Designing a nanobody against a family 2 glycosyltransferase from Citrobacter freundii

The target is a glycosyltransferase family 2 protein from the bacterium Citrobacter freundii, possibly one domain of it. Enzymes of this family transfer sugars from activated donors onto acceptor molecules.

Target sequence: MVNTSGYLLSIIIPTYNNAELITATLASIHQSITDDVEVIIVNDGSTDLTEERINAFYREKDCHNVKYISQKNQGVAITRNVGLTHATGKYIGFVDSDDIVCADYFTILLPKLRG

The binder is a nanobody, numbered sequentially along the chain shown.

Starting nanobody: QVQLQESGGGLVQAGGSLRLSCAASGNTISGYLVGWYRQAPGKEREFVAGIGGGGTYYADSVKGRFTISRDNAKNTVYLQMNSLKPEDTAVYYCAAFDYALMITYWGQGTQVTVSS

Predicted complex (target, then binder):
């Protein structure tokens, strides 16, 4: 298989109208992230500055393993499934757009997933 | 543990049709989110179509041409691919997401080649 990019973990972040906290959430996720993790952000039709804040966060960063999906508002259940359909990792994790993960989140988690 | 086996790939002329099958063993997949993904040489694996959670999902590039379906009695998911284009050429993978374990099981892939 040529350059298969099988990620170990896909982190899915469903978000709706969370401009106030989304930048902090993304910063916490990227603090200990490694190249075998992909991040999938699904914006469920936000009407505030959520999309602008997400775009600003990544504009100045060299992040290669991030997918951003924008859709008309359809509710959290559909938003989570849309994220799942775009995920290519072996393991799946959900992080809410207003959650802050600890500074060493992936440092602790990833060795456990590797075995 | 779920094992997935894709079949139905091959060589087809542009405008033609193929039906891919994803047969599962080891457990029933009726409660899973099952998807088809494809990977062309030098490109990242991309979502094509999915079925589960009471819905079907399609990538924009295949809407109207591809149809995903499930036969629970055969524990098999199908991808009907119509109006095939050379840019559909790829290895097609089936994947099943287990909501209880938060893990995805992947098949080995089947080659689809669309000639102009």
């Amino acid at each position: 298989m040529v350059n298969t990019s099988g990620y170990l973990l896909s982190i899915i972040i469903p978000t709706y109208n969370n401009a106030e906290l989304i930048t902090a959430t993304l910063a916490s996720i990227h603090q200990s992230i490694t190249d075998d993790v992909e991040v999938i952000i699904v914006n469920d039709g936000s009407t505030d500055l959520t999309e602008e804040r997400i775009n600003a966060f990544y504009r100045e960063k060299d992040c290669h393993n991030v997918k951003y999906i924008s859709q008309k508002n359809q509710g959290v259940a559909i938003t989570r499934n849309v994220g799942l359909t775009h995920a290519t990792g072996k393991y799946i994790g959900f992080v809410d757009s207003d959650d802050i993960v600890c500074a060493d989140y992936f440092t602790i988690l990833l060795p456990k997933l590797r075995g | 543990q779920v094992q997935l086996q894709e079949s139905g790939g091959g060589l087809v002329q542009a405008g033609g049709s193929l039906r891919l099958s994803c047969a599962a063993s080891g457990n029933t997949i009726s409660g899973y989110l099952v998807g088809w993904y494809r990977q062309a040489p030098g490109k990242e694996r991309e979502f094509v179509a999915g079925i589960g959670g009471g819905g079907t999902y399609y990538a924009d590039s295949v809407k109207g041409r591809f149809t995903i379906s499930r036969d629970n009695a055969k524990n098999t998911v199908y991808l009907q691919m119509n109006s095939l284009k050379p840019e559909d050429t790829a290895v097609y993978y089936c994947a099943a997401f287990d909501y209880a374990l938060m893990i995805t099981y992947w098949g080995q892939g089947t080659q689809v080649t669309v000639s102009s």

The site runs from a helix (Asn81 to His86) through a loop (Ala87 to Lys90) into a strand (Tyr91 to Phe94). It offers greasy side chains at Leu84, Ile92 and Phe94, polar ones at Asn81 and Thr85, and a positive charge at Lys90. In the starting model, the binder's CDR3 pairs backbone to backbone with Lys90 and Ile92, while Leu33, Tyr57, Phe97 and Tyr99 cover the helix.

No laboratory data enter this account: structures and binding outcomes are all computed. Each candidate is compared with the reference, the best design so far, and replaces it only if predicted to bind better.

1. Our model suggests that M102W and I103D, neighboring substitutions in CDR3, together strongly hinder recognition of the target. In the reference, Met102 sits against the target's Ile92 and Phe94 and pairs with Ile92 through its backbone, while Ile103 rests on Lys90 and Tyr91. The candidate has no reliably modelled interface to compare. One plausible reason is that bulky tryptophan fits poorly where methionine lay. The reference stays.

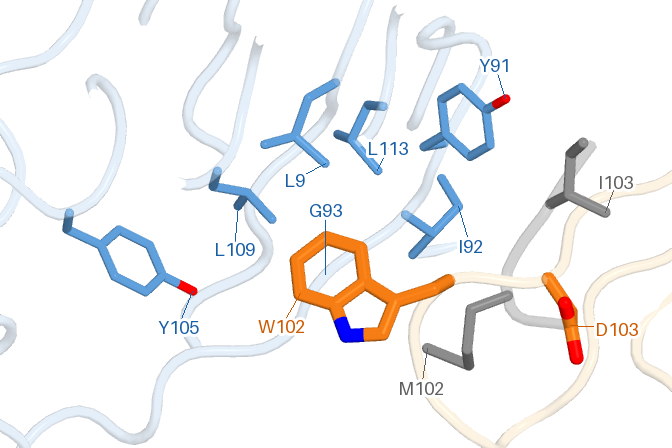
M102W and I103D beside the target's Tyr91 and Ile92, with the old side chains gray, the new ones orange and the target's residues blue. Each close-up shows one of several predicted models, with close polar atoms joined by dashes; the discussion ignores those that don't recur across predictions.

2. Looked at G52Y and G55S in CDR2 with F97L in CDR3 today. Predicted call: much weaker binding. Neither glycine has a steady contact in the reference, whereas Phe97 lies against the target's Leu84 and Ile92. The model cannot place the new side chains with confidence. Leucine is smaller than phenylalanine and may fill less of that greasy patch, but three changes came together and none can be singled out. The reference stays.

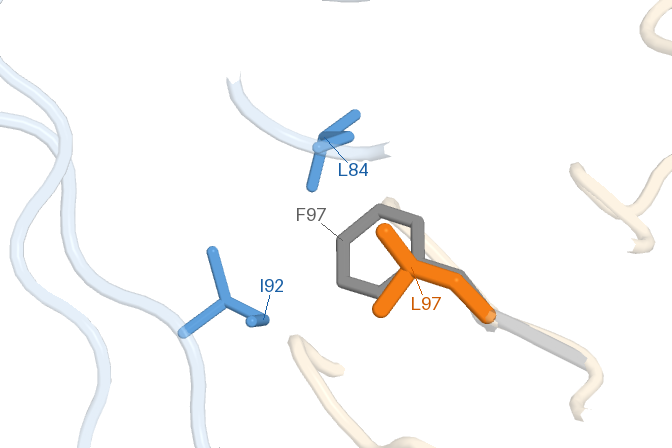
F97L laid onto the earlier design's pose, near the target's Leu84 and Ile92.

3. Following F97W and M102K, both in CDR3, predicted binding to the target is greatly reduced. Phe97 and Met102 both touch the target's Ile92 in the reference; Phe97 also reaches Leu84, and Met102 reaches Phe94. The new arrangement is too uncertain to read. Lysine puts a charge where a greasy side chain met greasy neighbors, a likely mismatch, though the larger tryptophan may matter too. The reference stays.

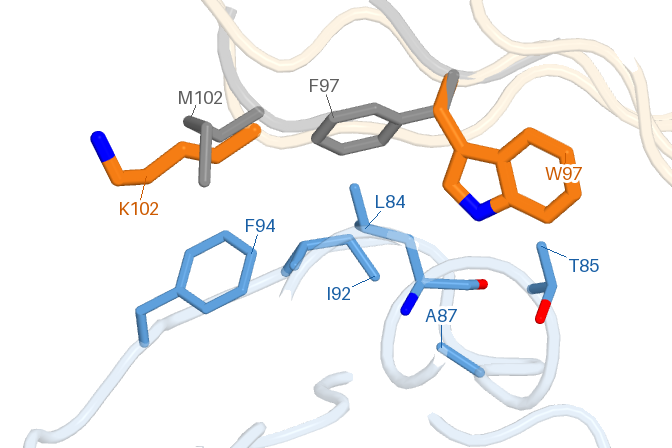
F97W and M102K laid onto the earlier design's pose, near the target's Leu84, Ile92 and Phe94.

4. The predicted effect of F97L, M102G and T104Y, all in CDR3, is strongly unfavorable. Thr104 pairs with the target's Lys90 backbone to backbone in the reference, next to the Met102 contacts with Ile92 and Phe94. No dependable pose replaces them. Glycine has no side chain to cover that greasy pair, which may be part of the problem; the trio cannot be separated. The reference stays.

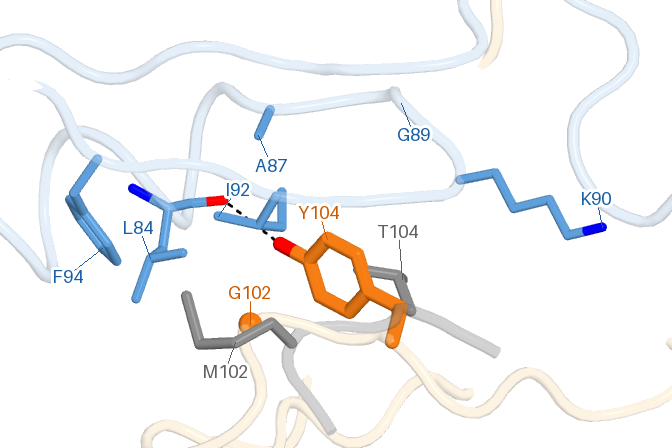
M102G and T104Y near the target's Lys90, Ile92 and Phe94.

5. Our model suggests that L33P in CDR1, with Y99L and T104P in CDR3, strongly hinders recognition of the target. In the reference, Leu33 and Tyr99 both cover the target's Leu84, Tyr99 hydrogen-bonds to Asn81, and Thr104 pairs with the backbone of Lys90. The model loses confidence in the whole arrangement. Proline lacks the backbone NH and stiffens a chain, so two prolines could plausibly disturb these loops. The reference stays.

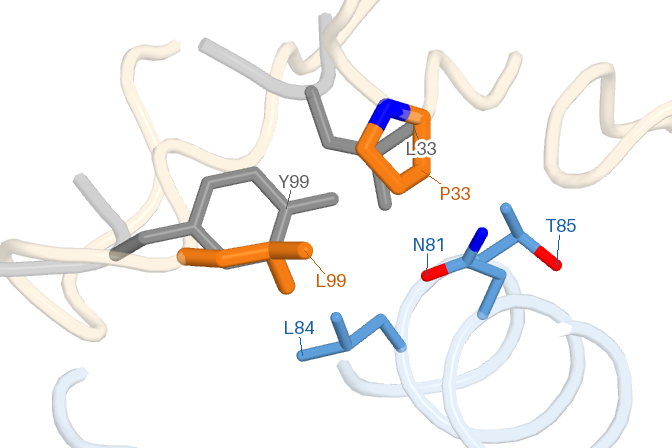
L33P and Y99L near the target's Asn81, Leu84 and Thr85.

6. Looked at G52Y in CDR2 and T104K in CDR3 today. Predicted call: better binding. Position 52, previously without a steady contact, now lightly touches the target's Asn81. Lys104 keeps the backbone pairing with Lys90, and its side chain adds hydrogen bonds to the backbone of Leu84 and Ala87. Ile103 loses its contact with Lys90. The long, polar lysine probably helps by reaching backbone that threonine did not, though the pair was tested together. Both substitutions enter the reference.

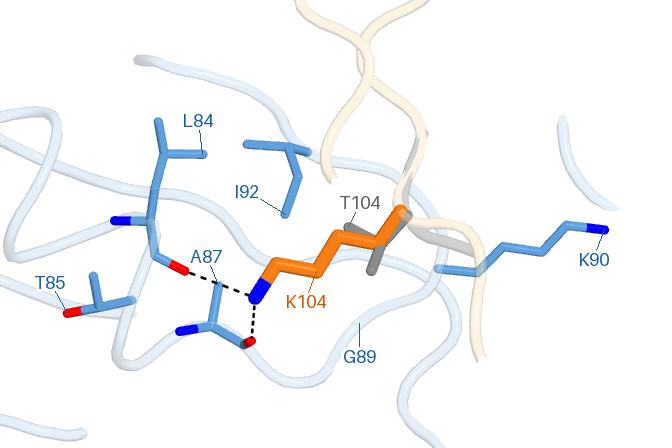
T104K near the target's Leu84, Ala87 and Lys90.

7. Following L101E and I103R in CDR3, predicted binding to the target is enhanced. Position 101 has no steady contact before or after. Arg103 keeps the contact with the target's Tyr91 that isoleucine made, but its positive charge now sits close to that of Lys90, which should count against it. The listed contacts therefore do not explain the gain. Both substitutions are carried forward.

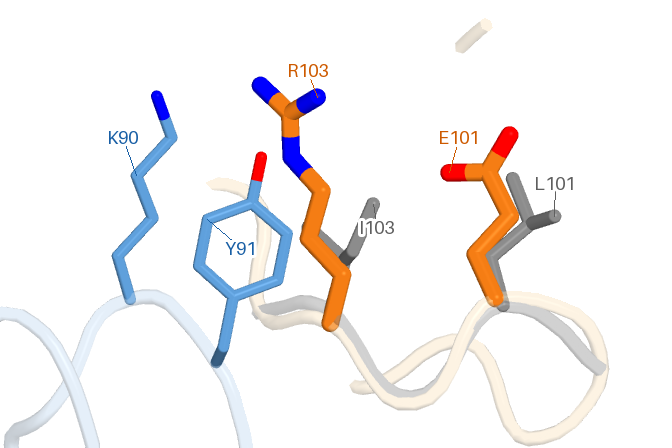
L101E and I103R near the target's Lys90 and Tyr91.

8. The predicted effect of Y57L in CDR2, with F97L and Y99H in CDR3, is favorable. Tyr57 and Tyr99 each gave a hydrogen bond to the target's Asn81, and both are gone. Leu57 keeps its contacts with Val82 and Thr85, Leu97 keeps Leu84 but loses Ile92, and His99 only grazes Leu84. The binder's framework Tyr37 shifts its packing from Thr85 to Thr88. Leucine suits greasy Val82, but with fewer contacts overall, the improvement is not really explained. All three changes join the reference.

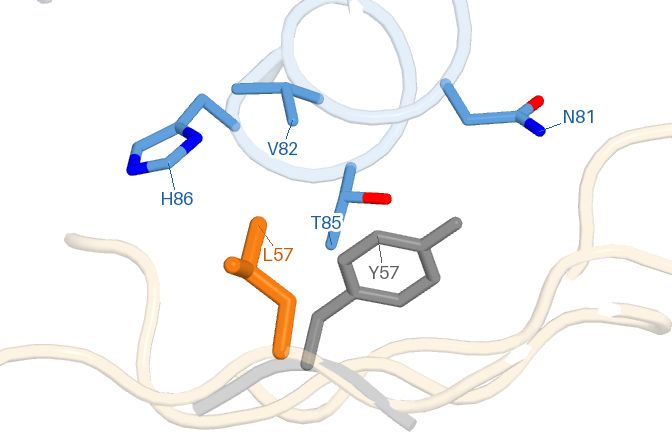
Y57L near the target's Asn81, Val82 and Thr85.

9. Our model suggests that Y52F in CDR2 and K104Y in CDR3 together strongly hinder recognition of the target. In the reference, Tyr52 rests on the target's Asn81, and the Lys104 side chain hydrogen-bonds to the backbone of Leu84 and Ala87. The candidate's interface cannot be modelled with confidence. Tyrosine is bulkier and more rigid than lysine, so it may not recover those bonds; Y52F also removes a hydroxyl. The reference stays.

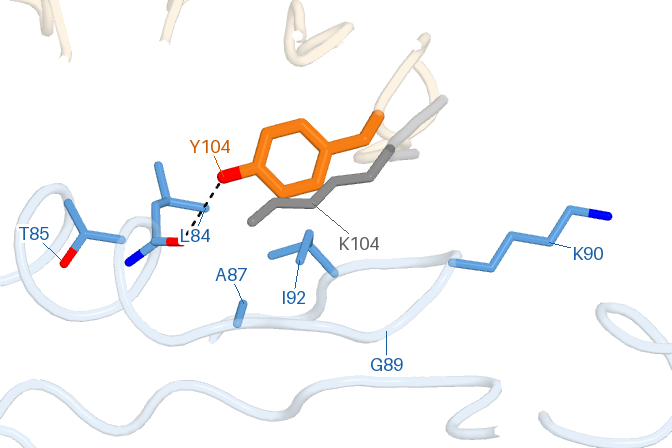
K104Y near the target's Leu84, Ala87 and Lys90.

10. Looked at Y52V in CDR2 and R103Y in CDR3 today. Predicted call: reduced binding. Val52 still touches the target's Asn81 and adds Thr85. Tyr103 keeps the contacts with Lys90 and Tyr91 while removing the arginine's like charge beside Lys90. On paper little is lost, so the contacts do not account for the decline, and easing that charge conflict is not enough to rescue this pair. The reference stays.

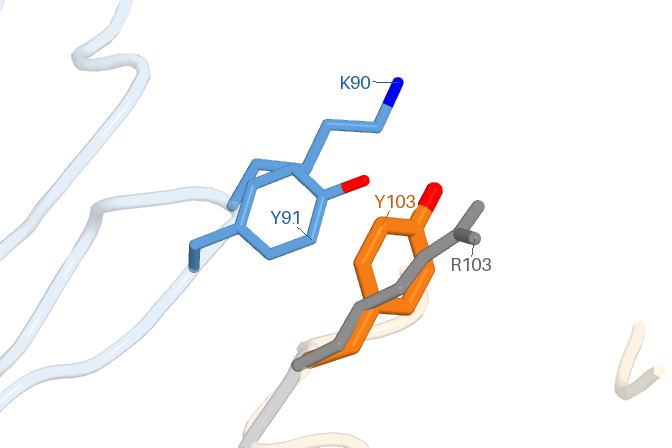
R103Y near the target's Lys90 and Tyr91.

11. Following L33V in CDR1, with R103S and K104P in CDR3, predicted binding to the target is greatly reduced. In the reference, Leu33 covers the target's Leu84 and Thr85, Arg103 lies on Lys90 and Tyr91, and Lys104 bonds to the backbone of Leu84, Ala87 and Lys90. None of this can be traced reliably in the candidate. Proline cannot supply lysine's side-chain hydrogen bonds, a likely cost, but the other two changes may contribute. The reference stays.

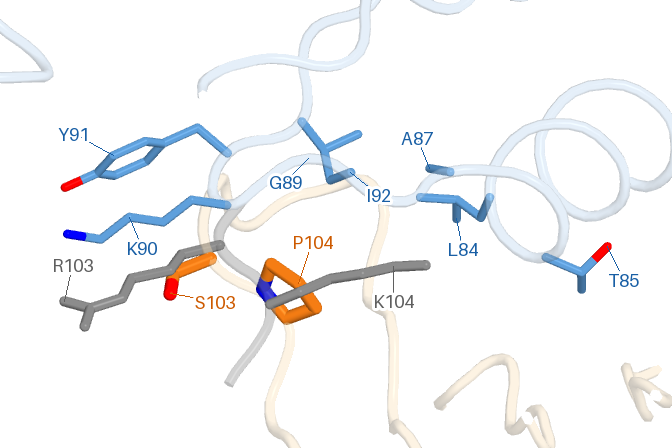
R103S and K104P near the target's Leu84, Ala87, Lys90 and Tyr91.

12. The predicted effect of L57I in CDR2 and H99Y in CDR3 is close to null. Ile57 makes the same contacts with the target's Val82 and Thr85 as leucine did. Tyr99 grazes Asn81 as well as Leu84, where histidine grazed only Leu84. Isoleucine matches leucine in size and greasiness, which probably explains the small effect there. With no predicted gain, the reference stays.

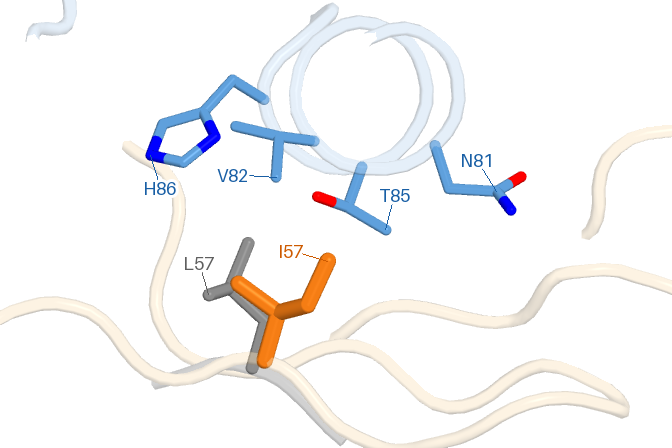
L57I near the target's Asn81, Val82 and Thr85.

13. Our model suggests that Y52Q in CDR2 and K104E in CDR3 together strongly hinder recognition of the target. Tyr52 contacts the target's Asn81 in the reference, and Lys104 holds the backbone of Leu84, Ala87 and Lys90. The new pose is not trustworthy. Glutamate reverses lysine's charge, and so may not replace its bonds; glutamine also gives up the aromatic ring at position 52. The reference stays.

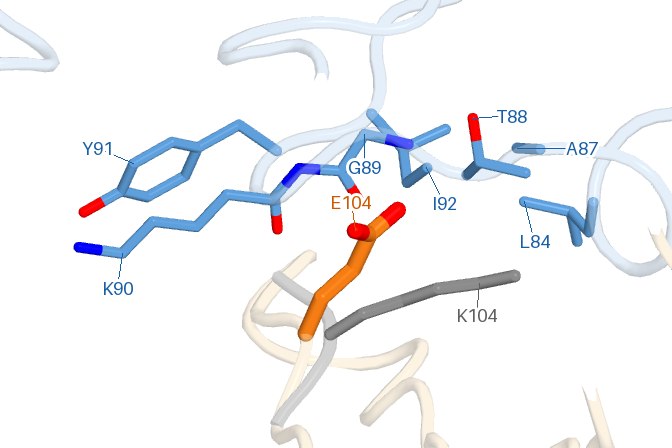
K104E laid onto the earlier design's pose, near the target's Leu84, Ala87 and Lys90.

14. Looked at L33F in CDR1 and Y52F in CDR2 today. Predicted call: much weaker binding. Leu33 sits on the target's Leu84 and Thr85 in the reference, and Tyr52 on Asn81. The model offers no settled replacement for either contact. Phenylalanine is greasy like leucine but larger, so crowding at position 33 is one possibility; the loss of the tyrosine hydroxyl is another. The reference stays.

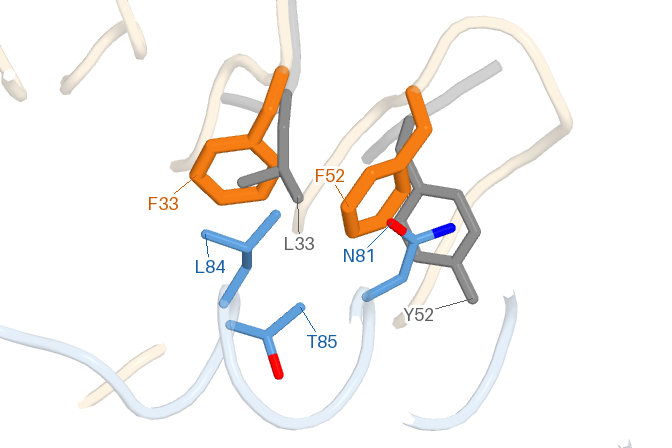
L33F and Y52F near the target's Asn81, Leu84 and Thr85.

15. Following E101S and K104A, both in CDR3, predicted binding to the target is greatly reduced. Glu101 has no steady contact in the reference, while the Lys104 side chain hydrogen-bonds to the backbone of the target's Leu84 and Ala87. The candidate's contacts cannot be resolved with confidence. Alanine is too short and nonpolar to make those bonds, the likelier cause, though E101S is not excluded. The reference stays.

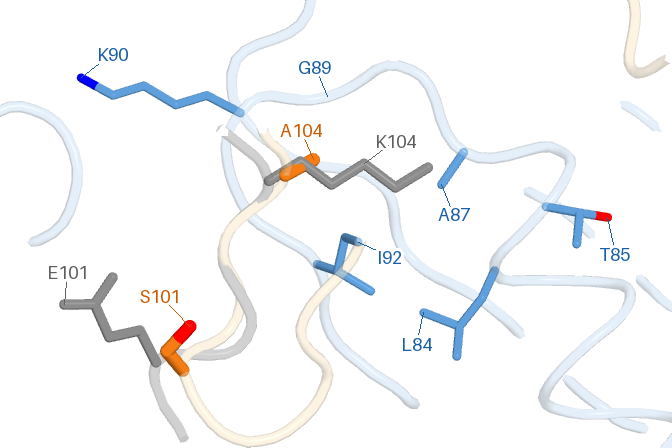
E101S and K104A near the target's Leu84, Ala87 and Lys90.

16. The predicted effect of L57V in CDR2 and M102L in CDR3 is unfavorable. Val57 loses the target's Val82 and only skims Thr85 and His86. Leu102 keeps the backbone pairing and side-chain contact with Ile92 but no longer reaches Phe94. Both new side chains are smaller and still greasy, so reduced coverage is a reasonable explanation. The reference stays.

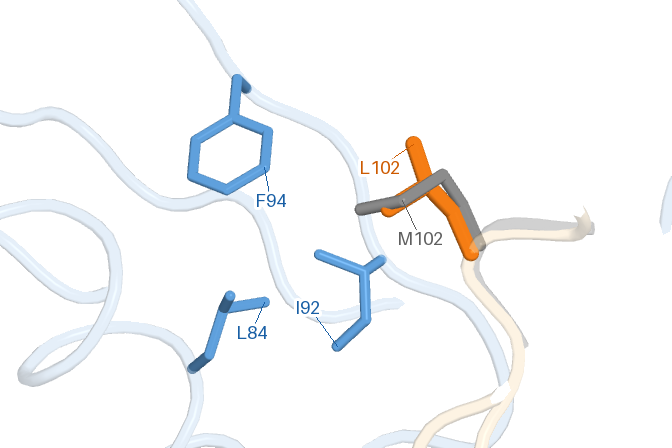
M102L near the target's Leu84, Ile92 and Phe94.

17. Our model suggests that L33D in CDR1 and Y52W in CDR2 together hinder recognition of the target. Asp33 loses the contacts with the target's Leu84 and Thr85, and Trp52 moves from Asn81 to Thr85. Elsewhere, the binder's Arg45 gains Thr88 and Trp106 gains a hydrogen bond to the backbone of Gly89, but Glu44 loses Asn3, Phe47 loses His86 and Leu57 loses Val82. A charged aspartate beside greasy Leu84 is a likely handicap. The reference stays.

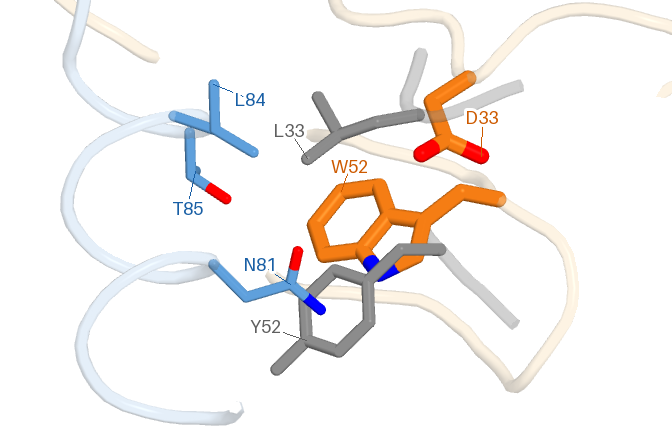
L33D and Y52W near the target's Asn81, Leu84 and Thr85.

The best design is therefore the one from candidate 8, predicted to bind far better than the starting nanobody. It carries G52Y, Y57L, F97L, Y99H, L101E, I103R and T104K.

Final nanobody: QVQLQESGGGLVQAGGSLRLSCAASGNTISGYLVGWYRQAPGKEREFVAGIYGGGTLYADSVKGRFTISRDNAKNTVYLQMNSLKPEDTAVYYCAALDHAEMRKYWGQGTQVTVSS

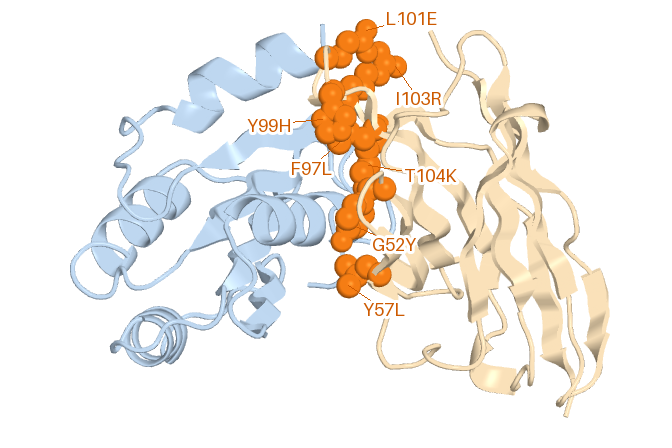
The whole final complex, with the target pale blue, the binder pale orange and the side chains changed from the start shown as orange spheres.

What does this target want from a binder? The predictions favor lysine at position 104, where it bonds to the backbone of Leu84, Ala87 and Lys90. Tyrosine, proline, glutamate and alanine there all coincide with large predicted losses, though always alongside other changes. At 102, keep methionine against Ile92 and Phe94: tryptophan, lysine and glycine accompany large losses, and leucine a smaller one.

Against the helix, keep leucine at 33; proline, valine, phenylalanine and aspartate all appear in weaker candidates. Position 57 favors leucine or isoleucine over Val82 and Thr85, with valine possibly too small. Tyrosine at 52 is the safest choice beside Asn81. Leucine works at 97 in the final design, although it also appeared in two poor combinations, and position 99 seems to tolerate histidine or tyrosine.

Arginine at 103 is favored despite its closeness to Lys90, for reasons the contacts do not show. Avoid charge against the greasy patch and proline in the contact loops. Because every candidate combined substitutions, testing these positions singly would be the most useful next step.